The target is mycothiol acetyltransferase from Pseudomonadota, or possibly one domain of it. The site is the face of a helix together with neighboring strands, one of them near the target's N-terminus.

Target sequence: MSTLQVQRVDYLNENDAKALVFLLDAYAQDPMGGGEALKQEATERLCADMARIPGAASFIAWLDGQPIGLINCFEGYSTFKAKPLLNVHDIAVLDGHRGQGVGQALLQAAEAHALSRGCCKLTLEVLSGNAPAMQSYKRFGFEQYELDPAAGQAQFMQKWL

Starting design, a 63-residue minibinder: MDKETLNNRIKAMERLLAFGPQVQRAFFPASEASAMTEEELREALEEKKSSYREELARVEAAQ

Modelled complex:
Amino acid sequence: MSTLQVQRVDYLNENDAKALVFLLDAYAQDPMGGGEALKQEATERLCADMARIPGAASFIAWLDGQPIGLINCFEGYSTFKAKPLLNVHDIAVLDGHRGQGVGQALLQAAEAHALSRGCCKLTLEVLSGNAPAMQSYKRFGFEQYELDPAAGQAQFMQKWL
Amino acid sequence: MDKETLNNRIKAMERLLAFGPQVQRAFFPASEASAMTEEELREALEEKKSSYREELARVEAAQ
Repeated sequence: MSTLQVQRVDYLNENDAKALVFLLDAYAQDPMGGGEALKQEATERLCADMARIPGAASFIAWLDGQPIGLINCFEGYSTFKAKPLLNVHDIAVLDGHRGQGVGQALLQAAEAHALSRGCCKLTLEVLSGNAPAMQSYKRFGFEQYELDPAAGQAQFMQKWL
Repeated sequence: MDKETLNNRIKAMERLLAFGPQVQRAFFPASEASAMTEEELREALEEKKSSYREELARVEAAQ
């Protein structure tokens, strides 16, 4: 009998840190995650750095002692609501374990954490071409950010420094 | 702890009670959670919720 358990990551725990890096590296190598392994520097620094970020929280889904999914979250702030928000930066489930409620369990843990922090909302970014993820997030209760339909859709943009 | 924080903690407990044991365990130390039955998890969360409600009542009475 398989047992799924979600656990909060302790970034300074060696076993937790290895599991988080393993899962993020597997996601990075997935075509939808960029198709390249994490750089060695990232694998070495990730959890120590996250331990020092105020408002960082991560959870791992364990199936029979094996890490099979992750969620990495960072607190932000909603200026209009004058309350924190929790951004879901990464959510990934290993190939072969998808479609079985793992992502939902990870999102549930993030939600309970956000509520305990006084967050007014969860946020995430998702590729518009990823219809399965979009459908899953809408079923969980996410909706598209929209101020005025005539003004168009918000865009996620970057400038390298 | 102020009223808003206590209310937030109570809401989190209510949501965890609705989500079930596989998520609930994430909110206990791993050494404790691995040994807890589903009923023990539920009872511990109800006790945490009750404790927050009692503290909320004390804070409200002091204001």

All structures and outcomes here come from computational prediction, not measurement. Every mutation is made in the binder, and each round starts from, and is compared with, the best design so far.

## Round 1: position 26

We put leucine in place of Ala26, in the binder's second helix. The alanine makes a backbone hydrogen bond with target Val6 and packs against Val6, Gln7 and Phe59. With leucine, the binder is predicted to hold the target less firmly.

The binder shifts, and Leu26 touches target Phe59 and Ala109 but loses the hydrogen bond. Its bulk probably holds the backbones apart, and alanine stays.

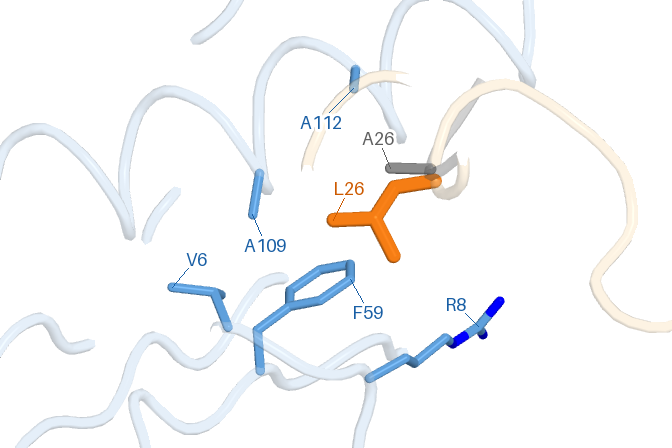
Leucine in place of Ala26 near target Val6, Phe59 and Ala109, with the old binder overlaid on the new pose (old side chain gray, new orange, target blue). Dashes in these pictures mark polar contacts in a single prediction; the discussion ignores those that don't recur across predictions.

## Round 2: positions 16 and 19

Tryptophan goes in place of Leu16, which touches target Ala112 from the first helix, and serine in place of Phe19, a loop residue against target Gln108. The predicted effect on affinity is strongly detrimental.

No reliable bound arrangement emerges, and both are dropped. Crowding at 16 or lost packing at 19 could be responsible.

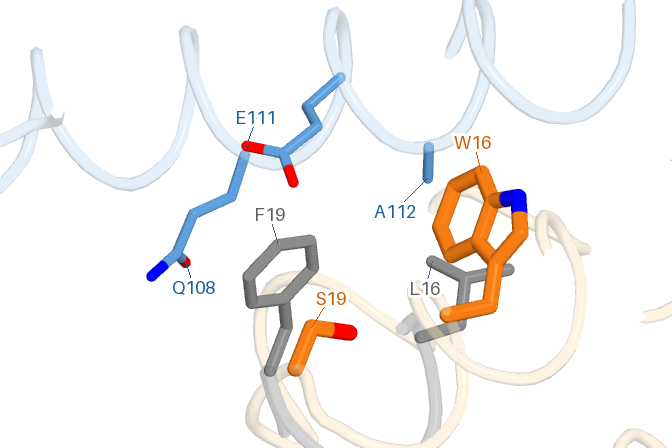
Tryptophan in place of Leu16 and serine in place of Phe19, overlaid on the earlier pose near target Gln108 and Ala112.

## Round 3: positions 16 and 22

Tyrosines go in place of Leu16, beside target Ala112, and Gln22, which touches target Leu4 and pairs with the Val6 backbone. Following these mutations, modelled binding is greatly reduced.

The binder cannot be placed with confidence, and neither is kept. One or both rings may be too large.

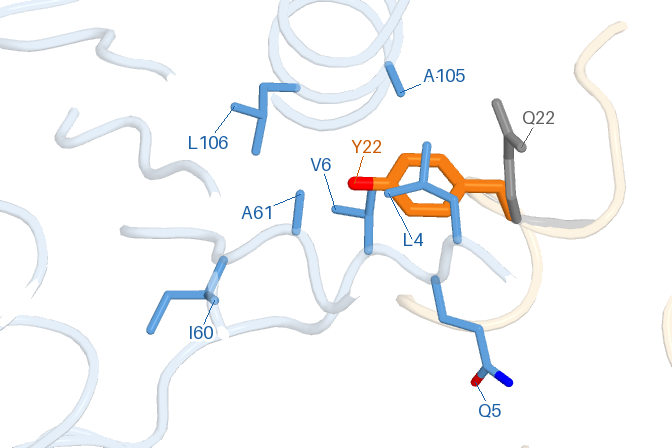
Tyrosine in place of Gln22, overlaid on the earlier pose near target Leu4, Val6 and Ala105.

## Round 4: positions 15 and 26

Glutamate goes in place of Arg15, which salt-bridges target Glu111 and lies against Leu115, and asparagine in place of Ala26, beside target Val6. Bearing these mutations, the binder is expected to bind much less strongly.

No dependable complex results, and both are discarded. Glutamate plausibly repels target Glu111, while asparagine may crowd the strand.

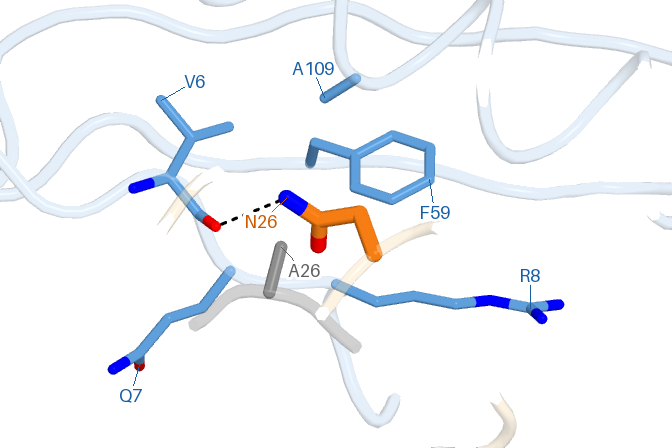
Asparagine in place of Ala26, with target Val6, Gln7 and Phe59.

## Round 5: positions 9 and 19

We try glutamine in place of Arg9, which only grazes target Ser116, and tyrosine in place of Phe19, against target Gln108. With this pair, the binder is predicted to hold the target more firmly, and both carry forward.

Gln9 hydrogen-bonds to the backbone of target Ser116. Tyr19 still covers target Gln108 and adds packing and a hydrogen bond with Glu111, although binder Phe27 loses some packing. Either new hydrogen bond could explain the gain.

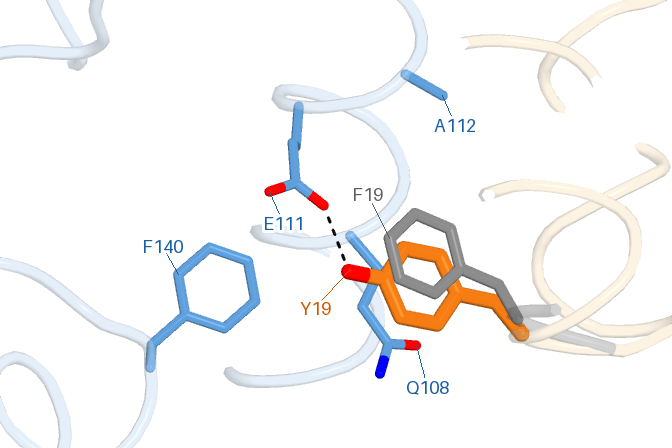
Tyrosine in place of Phe19, with target Gln108 and Glu111.

## Round 6: positions 4 and 19

Phenylalanine goes in place of Glu4, the salt-bridge partner of target Lys83, and glutamine in place of Tyr19, which engages target Gln108 and Glu111. The computed effect on affinity is strongly detrimental, so neither stays.

Phe4 touches target Lys83 and Cys120 but offers no charge. Gln19 hydrogen-bonds to target Gln108 but lets go of Glu111. The new contacts apparently cannot make up for the old.

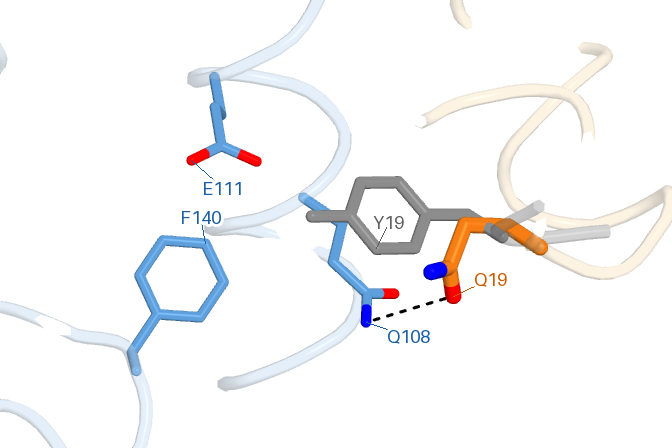
Glutamine in place of Tyr19, with target Gln108 and Glu111.

## Round 7: positions 12 and 26

Tyrosine goes in place of Ala12, which rests on target Leu115 and Ser116, and aspartate in place of Ala26, against target Val6, Gln7 and Phe59. Following these mutations, predicted binding is sharply reduced.

Both are dropped, with no trustworthy pose to inspect. The ring may not fit, and burying a charge beside target Phe59 would probably be costly.

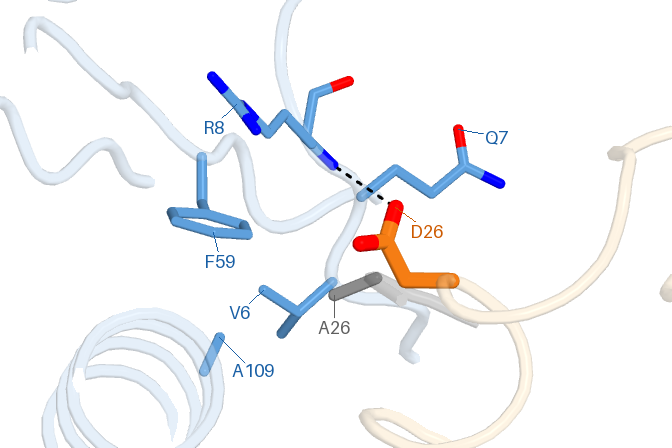
Aspartate in place of Ala26, with target Val6, Gln7 and Phe59.

## Round 8: positions 25 and 38

We put phenylalanine in place of Arg25, against target Gln5, and aspartate in place of Glu38, a fourth-helix residue with no lasting target contact. Bearing both, the binder is predicted to bind more strongly and becomes the best design so far.

Phe25 still meets target Gln5, while Asp38 touches target Met1 and hydrogen-bonds to the Ser2 backbone. The benefit could come from a flat ring against the strand, the new hold on the N-terminus, or both.

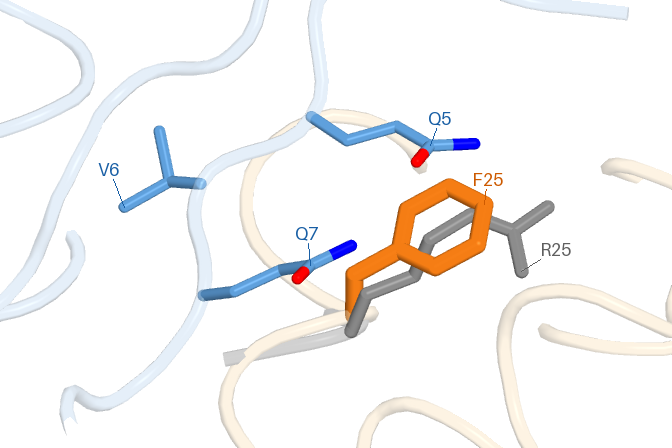
Phenylalanine in place of Arg25, with target Gln5, Val6 and Gln7.

## Round 9: positions 12 and 25

Threonine goes in place of Ala12, against target Leu115 and Ser116, and arginine in place of Phe25, against target Gln5. With these, the modelled binder holds the target less firmly, and neither is kept.

Thr12 hydrogen-bonds to the backbone of target Ser116 but leaves Leu115, and Arg25 merely brushes the strand. Lost packing may outweigh the added bond.

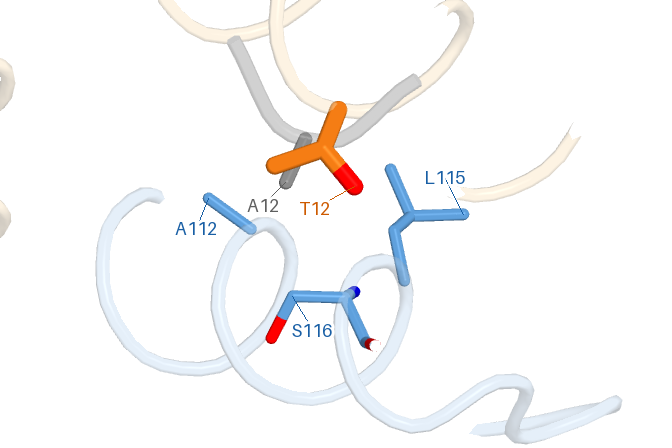
Threonine in place of Ala12, with target Leu115 and Ser116.

## Round 10: positions 11 and 15

Phenylalanines go in place of Lys11, which skims target Leu115, and Arg15, the partner of target Glu111. The expected effect on affinity is severely detrimental.

The binder finds no convincing placement, and both are discarded. Losing the salt bridge is a plausible cause, though the mutations are not tested separately.

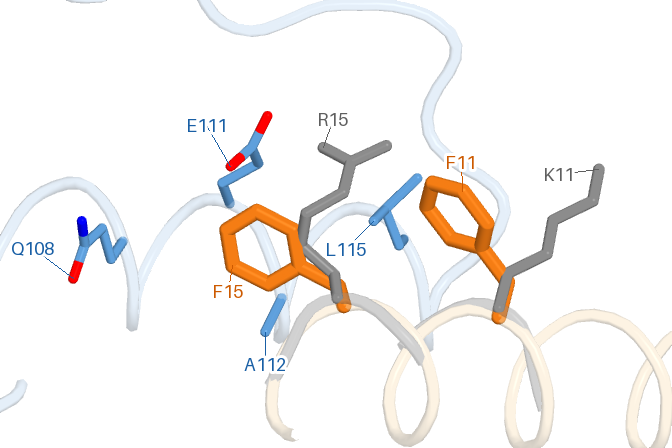
Phenylalanines in place of Lys11 and Arg15, overlaid on the earlier pose near target Glu111 and Leu115.

## Round 11: positions 25 and 38

Isoleucine goes in place of Phe25, against target Gln5, and tryptophan in place of Asp38, which meets target Met1 and Ser2. Following these mutations, computed binding is greatly reduced.

Neither stays, and the pose is too uncertain to show why. A branched side chain may suit the strand poorly, or tryptophan may crowd the target's N-terminus.

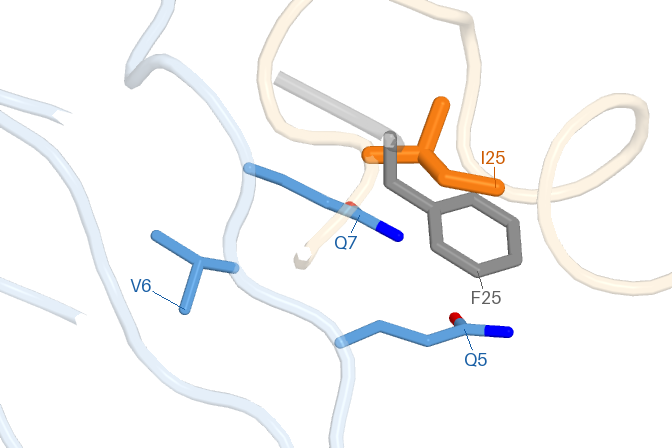
Isoleucine in place of Phe25, overlaid on the earlier pose near target Gln5 and Gln7.

## Round 12: positions 15 and 25

Methionines go in place of Arg15, against target Glu111 and Leu115, and Phe25, against target Gln5. Bearing them, the binder is predicted to bind far less strongly, and both are dropped.

The methionines keep those packing partners, but the salt bridge disappears and binder Tyr19 no longer packs against target Glu111. This suggests that charge matters at 15, although losing the ring at 25 may contribute.

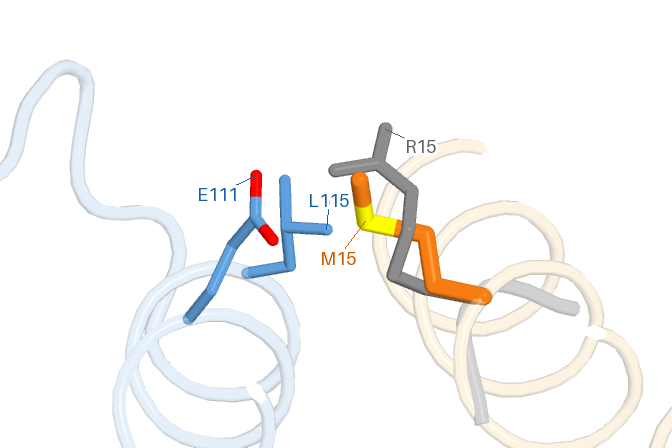
Methionine in place of Arg15, with target Glu111 and Leu115.

## Round 13: position 23

We try lysine in place of Val23, which sits against target Ala105 and Gln108. With lysine, the binder is expected to hold the target much less firmly.

Lys23 meets target Gln5 instead, and binder residues 22 and 26 lose their backbone bonds to target Val6. A long, charged side chain probably cannot occupy valine's snug position, and valine stays.

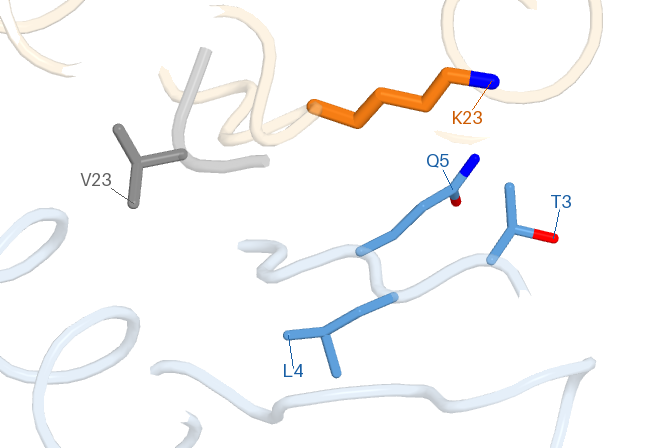
Lysine in place of Val23 near target Thr3, Leu4 and Gln5, with the old binder overlaid on the new pose.

## Round 14: position 22

Glutamate goes in place of Gln22, which touches target Leu4 and bonds to the Val6 backbone. The predicted effect on affinity is beneficial, and the mutation carries forward.

Glu22 keeps the same partners. Elsewhere, binder Ala26 gains packing with target Val6 and Gln7, and binder Asn8 with target Gly118, while binder Tyr19 loses some with target Glu111. The binder may seat better, but the contacts do not explain why the charge helps.

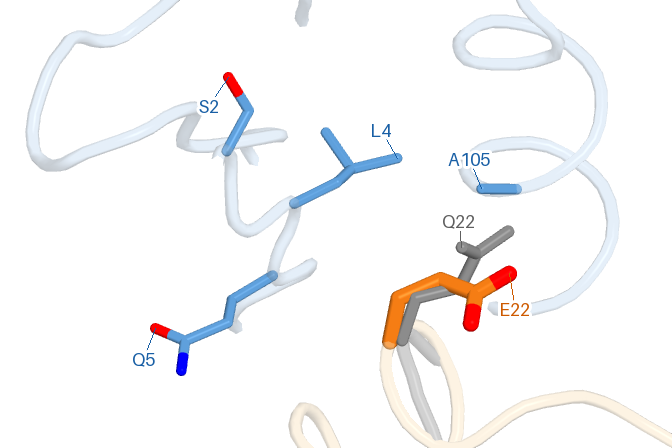
Glutamate in place of Gln22, with target Ser2, Leu4 and Gln5.

## Round 15: positions 12 and 23

Serine goes in place of Ala12, against target Leu115 and Ser116, and alanine in place of Val23, against target Ala105, Gln108 and Ala109. Following these mutations, predicted binding is greatly reduced, so neither is kept.

Ser12 retains only target Leu115, and Ala23 only target Gln108. The binder shifts and loses its salt bridge to target Lys83. Alanine may underfill its space, or serine may be too polar.

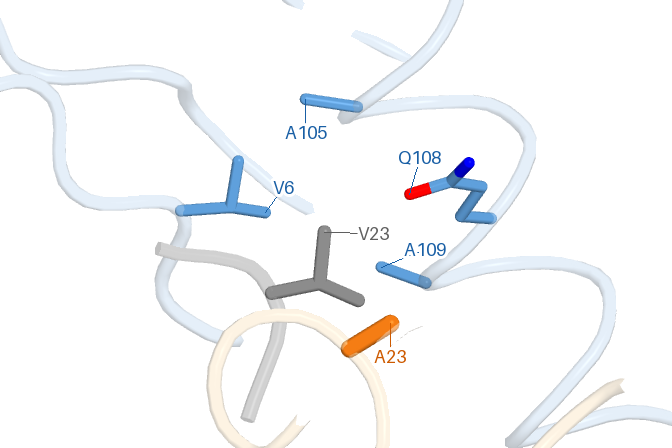
Alanine in place of Val23, with target Ala105, Gln108 and Ala109.

## Round 16: positions 22 and 27

Glutamine goes in place of Glu22, beside target Leu4 and Val6, and threonine in place of Phe27, which now contacts target Phe59, Ala109, Ala112 and His113. Bearing these, the binder is predicted to bind far less strongly, and both are dropped.

Gln22 keeps its partners, whereas Thr27 makes no stable contact. Undoing round 14 probably costs something, and removing the ring likely adds to the loss.

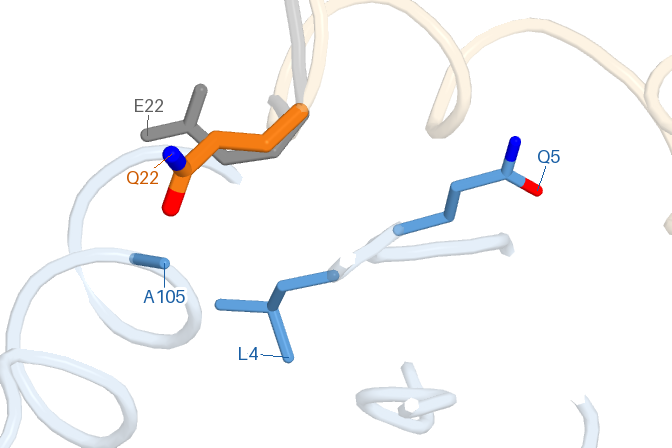
Glutamine in place of Glu22, with target Leu4, Gln5 and Ala105.

## What the predictions favor

The best design overall comes from round 14. It carries Gln9, Tyr19, Glu22, Phe25 and Asp38, and is predicted to bind far better than the start.

Final sequence: MDKETLNNQIKAMERLLAYGPEVQFAFFPASEASAMTDEELREALEEKKSSYREELARVEAAQ

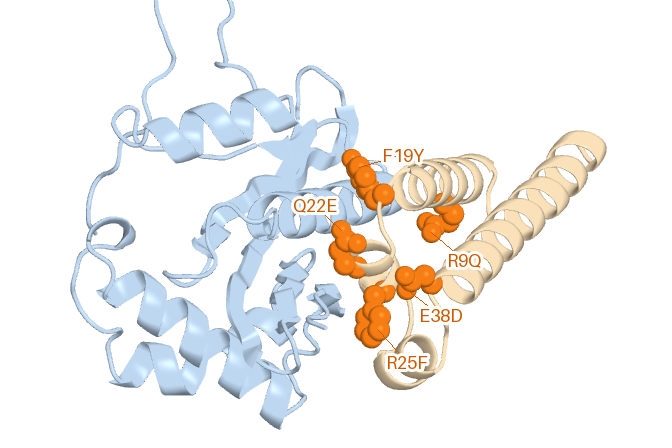
The final complex, with the target pale blue, the binder pale orange and side chains that differ from the start as orange spheres.

Along the target helix, the predictions favor a binder with a small Ala12, an aliphatic Leu16, and both a positive Arg15 and a hydrogen-bonding Tyr19 facing target Glu111. At the edges, binder Glu4, Gln9 and Asp38 make polar contacts with target Lys83, Ser116 and Ser2, respectively. Aromatic rings appear to suit binder position 25, over the strand, and 27, beside target Phe59. These preferences are inferred from paired mutations.

Single mutations give the clearest guidance: glutamate at 22, a compact hydrophobic valine at 23 and a small alanine at 26, where the binder's backbone pairs with target Val6. The predictions disfavor bulk or charge at 23 and 26, large rings at 12 and 16, and trading salt bridges for hydrophobic contact.